# Nanobody substitutions against a fungal PH domain-containing protein

A methionine, with its flexible, nonpolar side chain, begins the target chain examined here. The target is a PH domain-containing protein from Dikarya, possibly a single domain of it, and the binder is a 114-residue nanobody.

Target sequence: MRFNALIRTHHITSRKKVGALKRAADTHSCWVLLRSGGCPGIMYVEGSTQDDVGSWVDVVRRLRYKDFQLVARPGPFVKESKNDASRDTADRPGLSEVDSVKEFGNIMEQKGIWGWWRKGMGYAGE

Starting nanobody: QVQLQESGGGLVQAGGSLRLSCAASGSISNIEGMGWYRQAPGKQREFVAISADGKEYYAGSVKGRFTISRDNAKNTVYLQMNSLEPEDTAVYYCNVITGTLQYWGQGTQVTVSA

Folding the sequences together gives this model.
Amino acid sequence: MRFNALIRTHHITSRKKVGALKRAADTHSCWVLLRSGGCPGIMYVEGSTQDDVGSWVDVVRRLRYKDFQLVARPGPFVKESKNDASRDTADRPGLSEVDSVKEFGNIMEQKGIWGWWRKGMGYAGE
Amino acid sequence: QVQLQESGGGLVQAGGSLRLSCAASGSISNIEGMGWYRQAPGKQREFVAISADGKEYYAGSVKGRFTISRDNAKNTVYLQMNSLEPEDTAVYYCNVITGTLQYWGQGTQVTVSA
């Protein structure tokens, strides 16, 4: 069972803060994806325990990003579809960056969590 | 189609205990996980505990106080809640995962008074 969380901010541009987040990903054994360089800033974190994910989220809180919102609280990773291509293996700890919301969303779709991601971001119109 | 029947909620004083139950029935062929979420007024629904893959997983805020258990023969999950605090006051929802589908109960109220 894996766990994840989703965070939105105004934007993610401080290289010092990103460095701290990368070190925290290693410390807490999390895989992290950032949408950086533009608005909104988006952070996805995944780990093998709720505590690891929560600890990484706590590091983000202490860095005090503008307009920080925990839009999906640490909880179970639940794959929504069997458009399975292949991502059966857990990602190893670390931090990656993308510069577009579209690419971020493509990665969420490949993980099978498209609906969860859109609901957290507020993109799923009711 | 899956029906979930929750029970065991109620009012209790801080330090007390409650035990929640949730039985799944209907067209169930592969339960991968059974667990609990909760939602306090004005807050987002949050994870509490899940039994999946032969393991038990807990939110940090309840670890050591809550115990999840599962009876696979009855398709029933239990949550033993000890050392309850007012911050545990919420509607508790049963959650069942079958393949790519999730099912949710109607919720049972747990109220912990000071």
């Amino acid at each position: 069972m894996r766990f994840n969380a989703l965070i939105r901010t105004h934007h993610i541009t401080s290289r010092k803060k990103v460095g701290a987040l990368k070190r925290a990903a290693d410390t807490h054994s999390c895989w992290v994806l950032l949408r950086s360089g533009g608005c909104p800033g988006i952070m996805y974190v995944e780990g093998s325990t709720q505590d690891d994910v929560g600890s990484w989220v706590d590091v983000v809180r202490r860095l005090r990003y503008k307009d920080f919102q925990l839009v999906a609280r640490p909880g179970p990773f639940v794959k929504e579809s069997k458009n399975d291509a292949s991502r059966d293996t857990a990602d190893r700890p670390g931090l990656s960056e993308v510069d577009s919301v579209k690419e971020f969303g493509n990665i969420m779709e490949q993980k099978g969590i498209w609906g969860w991601w859109r609901k957290g971001m507020g993109y799923a119109g009711e | 189609q899956v029906q979930l029947q929750e029970s065991g909620g109620g009012l209790v004083q801080a330090g007390g205990s409650l035990r929640l139950s949730c039985a799944a029935s209907g067209s169930i062929s592969n339960i991968e996980g059974m667990g609990w979420y909760r939602q306090a007024p004005g807050k987002q629904r949050e994870f509490v505990a899940i039994s999946a893959d032969g393991k038990e997983y807990y939110a940090g805020s309840v670890k050591g106080r809550f115990t999840i258990s599962r009876d696979n023969a009855k398709n029933t999950v239990y949550l033993q809640m000890n050392s309850l605090e007012p911050e545990d006051t919420a509607v508790y929802y049963c959650n069942v995962i079958t393949g790519t589908l999730q099912y949710w109960g109607q919720g049972t109220q747990v109220t912990v008074s000071a």

All structures and effects on binding are computed predictions, and none is measured. Numbering runs sequentially along each chain and follows no antibody scheme. Each round applies substitutions to the best design so far, called the reference, within the binder's three variable loops, CDR1 to CDR3. The first reference is the starting nanobody, which has no reliably predicted position on the target.

## The binder's CDR2 and CDR3 loops

In round 1, with I50L, Y57A, Y58H and A59E applied, predicted binding to the target is reduced. These substitutions remove two tyrosines from CDR2, reshape an aliphatic side chain and add a negative charge. Neither design is placed with confidence, so no contact explains the decline.

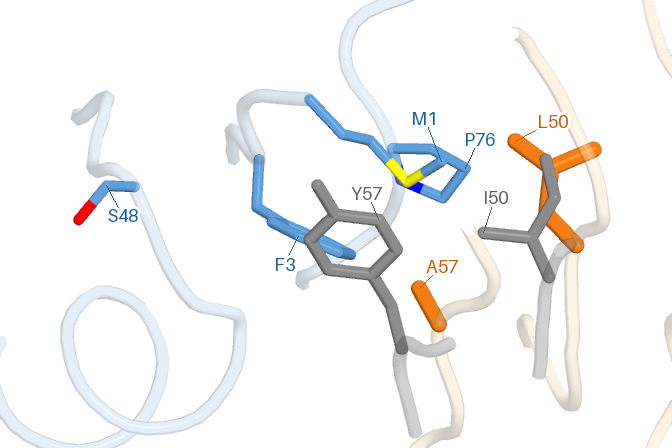
Y57A and I50L near target M1, F3 and P76, with old side chains in gray, new ones in orange and target residues in blue. Throughout, dashed lines are the polar contacts of just the one model drawn; the discussion ignores those that don't recur across predictions.

Against the target, the I50L, Y57F, T100E and Q102Y form of round 2 is predicted to perform worse than the reference. The CDR2 changes are conservative, while CDR3 gains an acid and an aromatic ring. The binding mode stays uncertain, and the four effects cannot be separated.

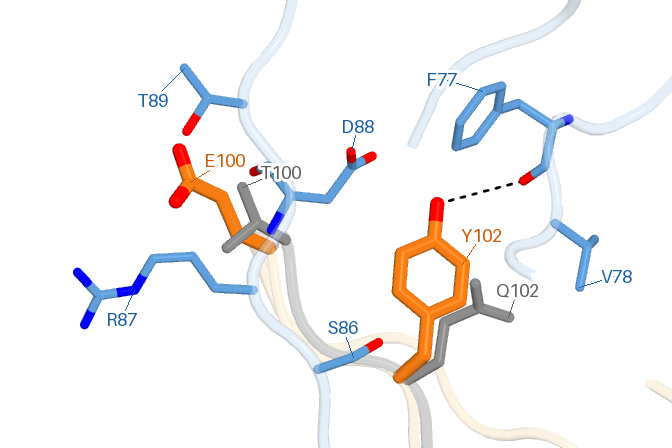
T100E and Q102Y, superimposed near target F77, V78 and R87.

Round 3, combining N30R, D53G, T100R and L101A, is a predicted setback. Adding arginines to CDR1 and CDR3 and removing a CDR2 aspartate makes the binder more positive, without giving it a dependable interface.

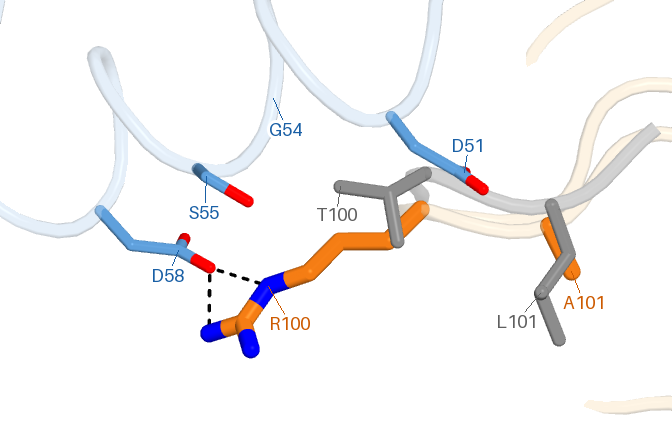
T100R and L101A, superimposed near target D51, S55 and D58.

With D53F and Y57F applied in round 4, binding is expected to weaken. CDR2 loses a carboxylate and a hydroxyl, but the more hydrophobic loop still has no well-defined place on the target.

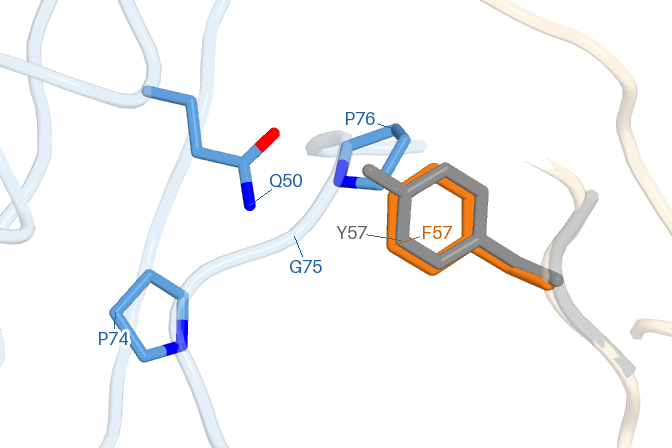
Y57F, superimposed near target Q50, G75 and P76.

The G99T and T100R form of round 5 performs worse than the reference in the prediction. Threonine restricts the CDR3 backbone more than glycine does, and arginine adds length and charge. The modelled complex is too uncertain to show which matters.

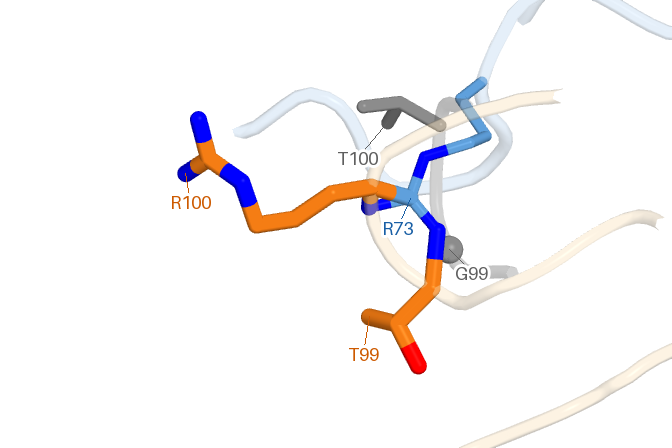
T100R and G99T, superimposed near target R73.

Round 6, A52G alone, is a computed setback. The substitution removes a methyl group and allows the CDR2 backbone more freedom, but there are no trustworthy contacts to interpret.

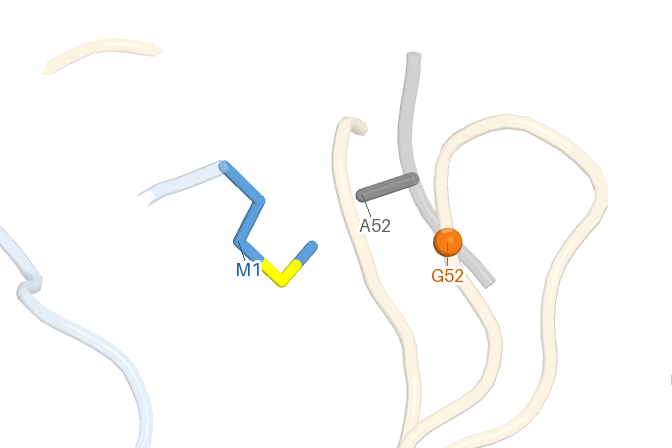
A52G beside target M1.

With T100I applied in round 7, predicted binding is reduced. Isoleucine keeps threonine's branching at this CDR3 position and gives up its hydroxyl. Placement is again unresolved, and the starting nanobody remains the reference.

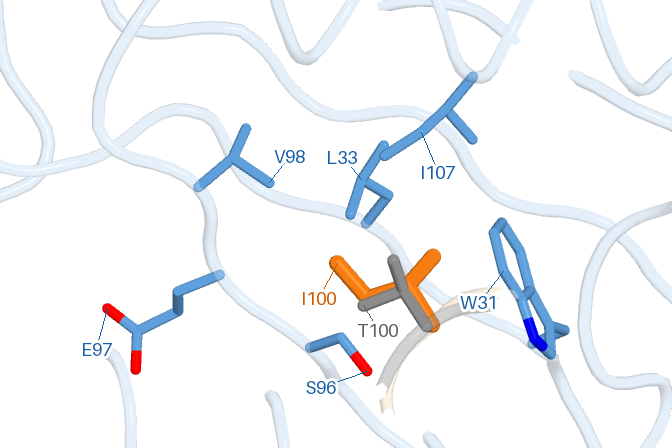
T100I, superimposed near target W31, L33 and V98.

## CDR2 and the surface around target F3 and Q50

Against the target, the Y57N form of round 8 is predicted to perform far better than the reference. The binder now adopts a defined position, in which its N57 rests against target F3 and Q50 and forms a hydrogen bond to the Q50 backbone.

Because the substitution is made alone, the gain belongs to it. Asparagine's short amide can both donate and accept hydrogen bonds, and it plausibly reaches the target backbone where a tyrosine ring is too bulky to fit. Y57N is carried forward in the new reference.

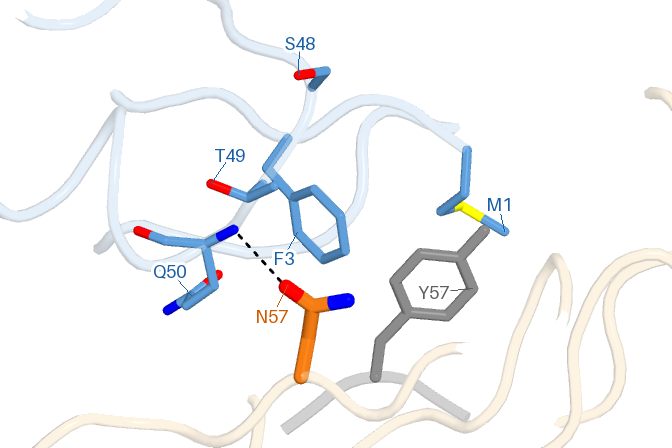
Y57N among target M1, F3, T49 and Q50.

Round 9, combining D53G, N57F, T100S and Q102M, is a large predicted setback. All four binder positions touch the target in the reference. D53 and N57 hydrogen-bond to the backbone of target M1 and Q50 respectively, T100 lies against target K79 and S81, and Q102 meets target V78. The variant has no reliable placement. Neither glycine nor phenylalanine offers a side-chain hydrogen bond, which is a likely cause, although the CDR3 changes may contribute.

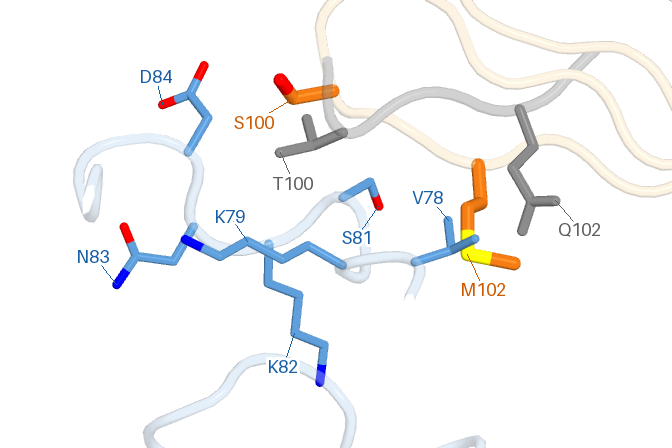
T100S and Q102M near target V78, K79, S81 and K82.

With D53N, N57D, Y58K and I97V applied in round 10, modelled binding is greatly reduced. In the reference, binder Y58 only grazes target Q50 and binder I97 sits against target V78, while the variant's interface is unresolved. Aspartate at 57 matches asparagine in size, but it is charged and normally cannot donate a hydrogen bond, so it may suit the target Q50 backbone poorly. The accompanying changes leave that reading tentative.

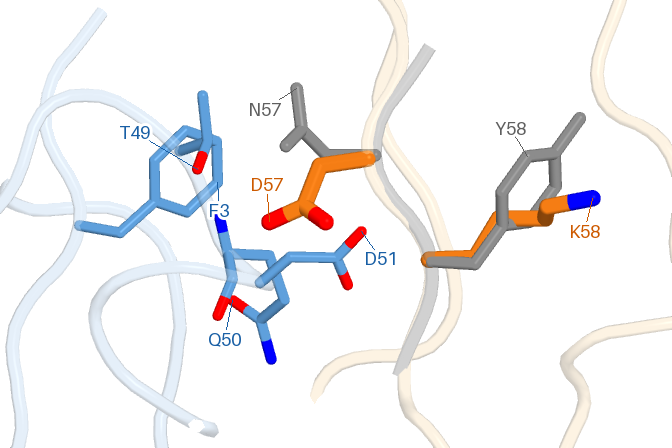
N57D and Y58K, superimposed near target F3, Q50 and D51.

The D53L and T100D form of round 11 is expected to perform far worse than the reference. Leucine's side chain cannot replace the hydrogen bond from binder D53 to target M1, and aspartate puts a charge where threonine meets target K79 and S81. The defined binding mode disappears even though binder N57 is retained, so that asparagine is not sufficient in every setting.

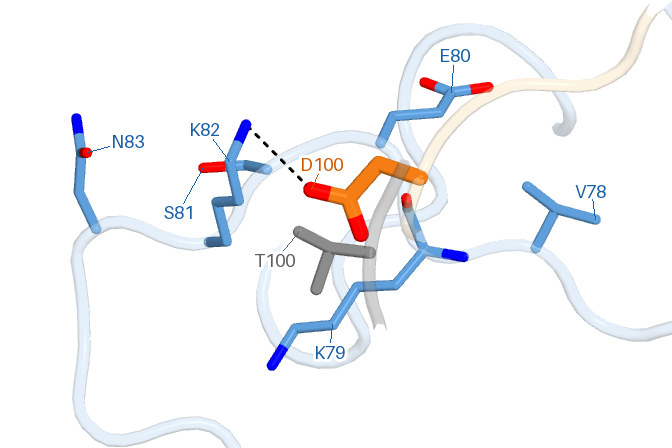
T100D near target K79, E80, S81 and K82.

Round 12, pairing D53A with Y58E, is a large computed setback. Alanine removes the polar group facing the target M1 backbone, and glutamate replaces a ring in light contact with target Q50. The binder can no longer be placed with confidence. Rounds 9 to 12 all replace binder D53, which suggests that it matters, although none isolates it. The Y57N design remains the reference.

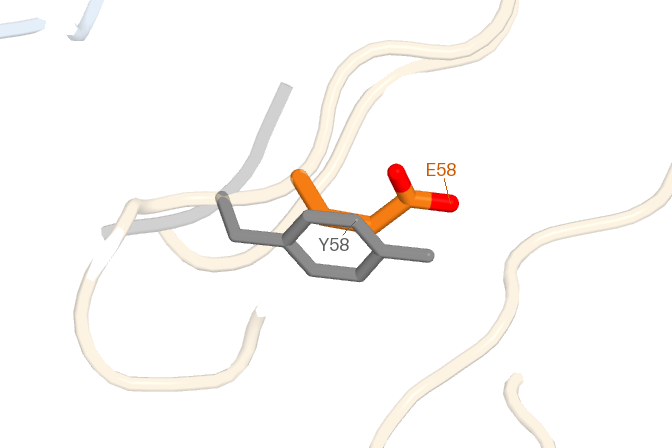
Y58E, with no target residue close enough to be drawn.

## The surface from target M1 to the P76–K82 loop

With T100A and L101G applied in round 13, predicted binding is enhanced. Binder position 100 gives up its contact with target K79 and S81, and position 101 has no persistent partner before or after, so these contacts do not explain the gain. Smaller residues, including a flexible glycine, may let CDR3 settle with less strain. Both substitutions join Y57N in the reference.

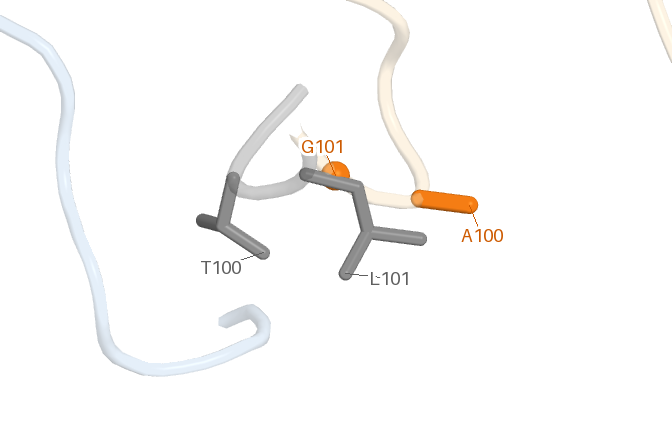
T100A and L101G, superimposed, with no target residue close enough to be drawn.

Against the target, the I50H and N57D form of round 14 is predicted to perform far worse than the reference. Binder I50 lies against target F3 and P76, whose nonpolar rings suit an aliphatic side chain, and binder N57 also touches F3. The variant has no dependable pose. A polar histidine and a charged aspartate are probably costly to bury on this patch, and the hydrogen bond to target Q50 may also be lost.

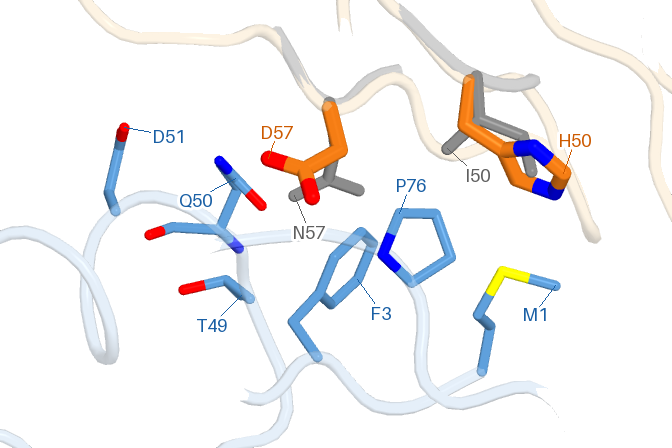
N57D and I50H, superimposed near target F3, Q50 and P76.

Round 15, combining S29T, A52G, I97L and A100Y, is a predicted improvement. Where binder I97 only brushes target M1 and V78, L97 packs against both, suggesting that leucine's more distant branch point fits these nonpolar side chains better. Binder A100 has no lasting contact, whereas Y100 lies along target S81 and K82 and hydrogen-bonds to K82. The unchanged binder G101 also gains a backbone-to-backbone hydrogen bond with target K79.

Binder position 29, in CDR1, makes no steady contact in either form, and A52G reduces packing on target M1 to a light touch. Since A52G alone is unfavorable in round 6, it may be merely tolerated here or may act differently in this background. The new contacts point to CDR3 as the source of the gain, but no substitution is isolated. All four pass into the reference.

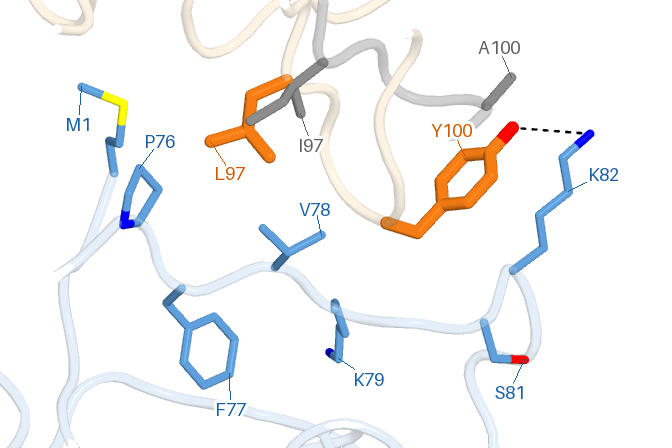
I97L and A100Y near target M1, V78, K79, S81 and K82.

## The binder loops facing target M1, Q50 and K79–K82

With E32F, K55Y, Y100Q and G101D applied in round 16, expected binding falls sharply. Binder E32 and K55 make only glancing contact with target M1 and T49 respectively, and both become bulky aromatics. In CDR3, glutamine removes the ring that lies on target S81 and K82, while aspartate adds a side chain where the backbone pairs with target K79. Disruption of CDR3 is a plausible cause, but the variant's position is too uncertain to confirm it.

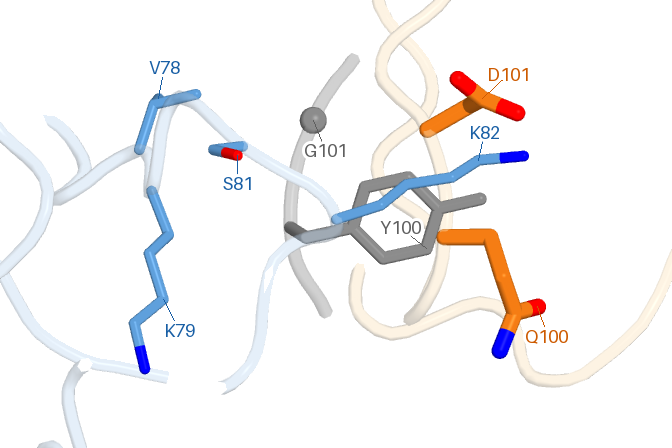
Y100Q and G101D, superimposed near target K79, S81 and K82.

The E32F, G33P, I50S and L97M form of round 17 performs far worse than the reference in the prediction. All four binder positions border target M1, with E32 and G33 touching it only lightly. Serine removes much of the nonpolar bulk that binder I50 sets against target M1, F3 and P76. Proline constrains CDR1, and methionine replaces the branched leucine resting on target M1 and V78. Any of these could explain why a defined interface is lost.

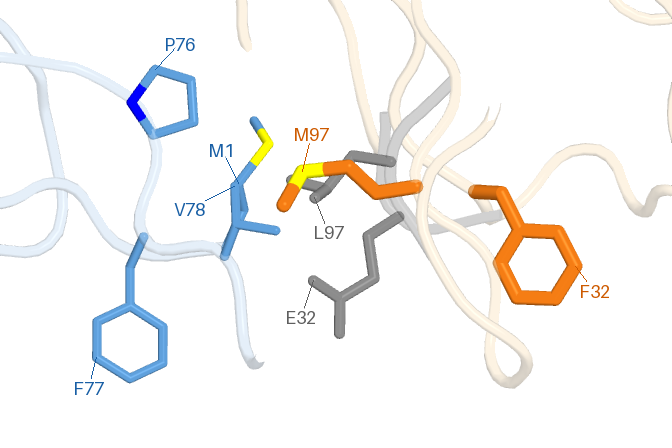
L97M and E32F, superimposed near target M1, P76 and V78.

Round 18, pairing G33L with G101T, is a large predicted setback. In the reference, binder G33 just reaches target M1, and binder G101 bonds through its backbone to target K79. With both glycines replaced, the binder has no settled placement. Glycine permits close approach and unusual backbone angles, so a branched side chain at either site may crowd the interface or distort its loop.

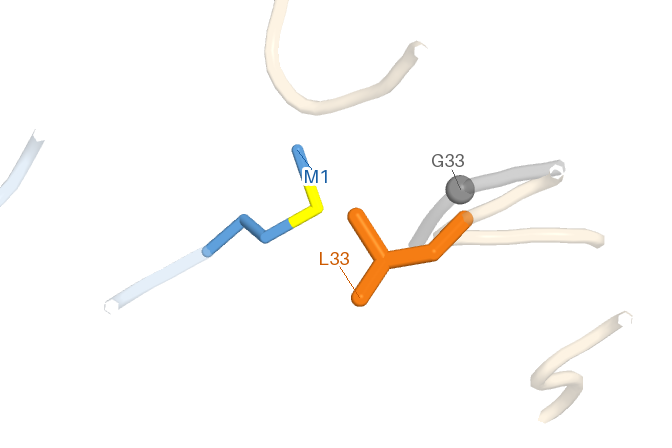
G33L, superimposed beside target M1.

With N57D and Y100F applied in round 19, predicted binding is greatly reduced. Both substitutions largely preserve shape while altering hydrogen bonding. The binder amide facing the target Q50 backbone becomes a carboxylate, and the tyrosine bonded to target K82 loses its hydroxyl. No reliable pose remains, which suggests that shape alone is insufficient at one or both positions. Every variant containing N57D fares far worse, so Y100F itself need not be harmful. The reference is unchanged.

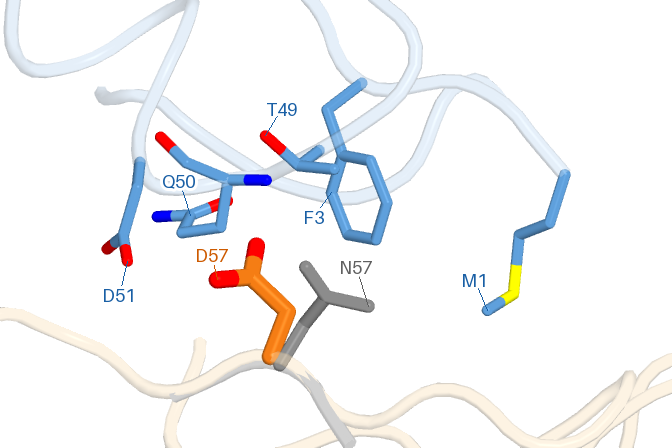
N57D, superimposed near target F3, T49, Q50 and D51.

## The whole interface

The best design overall is that of round 15, which is predicted to bind far better than the starting nanobody. It differs from the start by S29T, A52G, Y57N, I97L, T100Y and L101G.

Final nanobody: QVQLQESGGGLVQAGGSLRLSCAASGSITNIEGMGWYRQAPGKQREFVAISGDGKENYAGSVKGRFTISRDNAKNTVYLQMNSLEPEDTAVYYCNVLTGYGQYWGQGTQVTVSA

Its interface is modelled with confidence and extends into the nanobody framework. Binder Y37 rests on target P76, and binder F47 lies against target Q50, G75 and P76. Salt bridges join binder E46 to target R73 and binder K63 to target D51. No round varies these framework positions, so their importance is inferred from contacts alone.

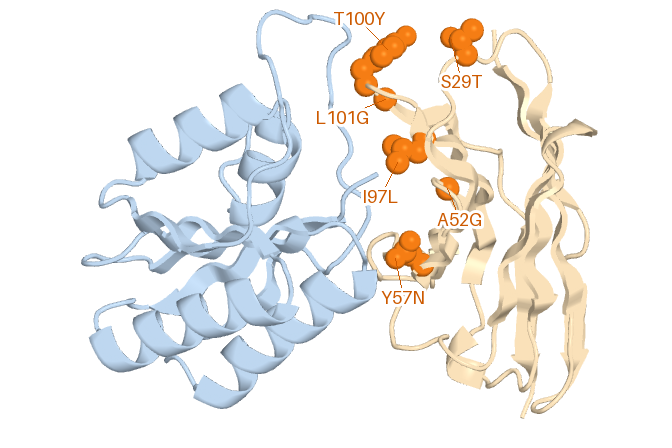
The final complex, with the target in pale blue, the binder in pale orange and side chains that differ from the start as orange spheres.

On this site, which consists mostly of loops, the predictions favor a binder that covers the nonpolar target residues M1, F3, P76 and V78 while forming hydrogen bonds to nearby backbone. The clearest preference is for a small, neutral amide at binder position 57, where asparagine gives the only gain traced to a single substitution. Evidence from combined substitutions supports aliphatic side chains at binder positions 50 and 97, namely isoleucine and leucine, and aspartate at 53 against the target M1 backbone. Along target V78 to K82, the favored CDR3 carries tyrosine at 100 for packing and hydrogen bonding, glycine at 101 for close backbone pairing, and the original glutamine at 102.

The predictions disfavor an aromatic ring or an acid at binder position 57, polar residues at 50, replacement of D53, and larger residues in place of the glycines at 33 and 101. Most of these cautions rest on rounds with several substitutions, so they are less certain than the preference for asparagine over tyrosine at 57.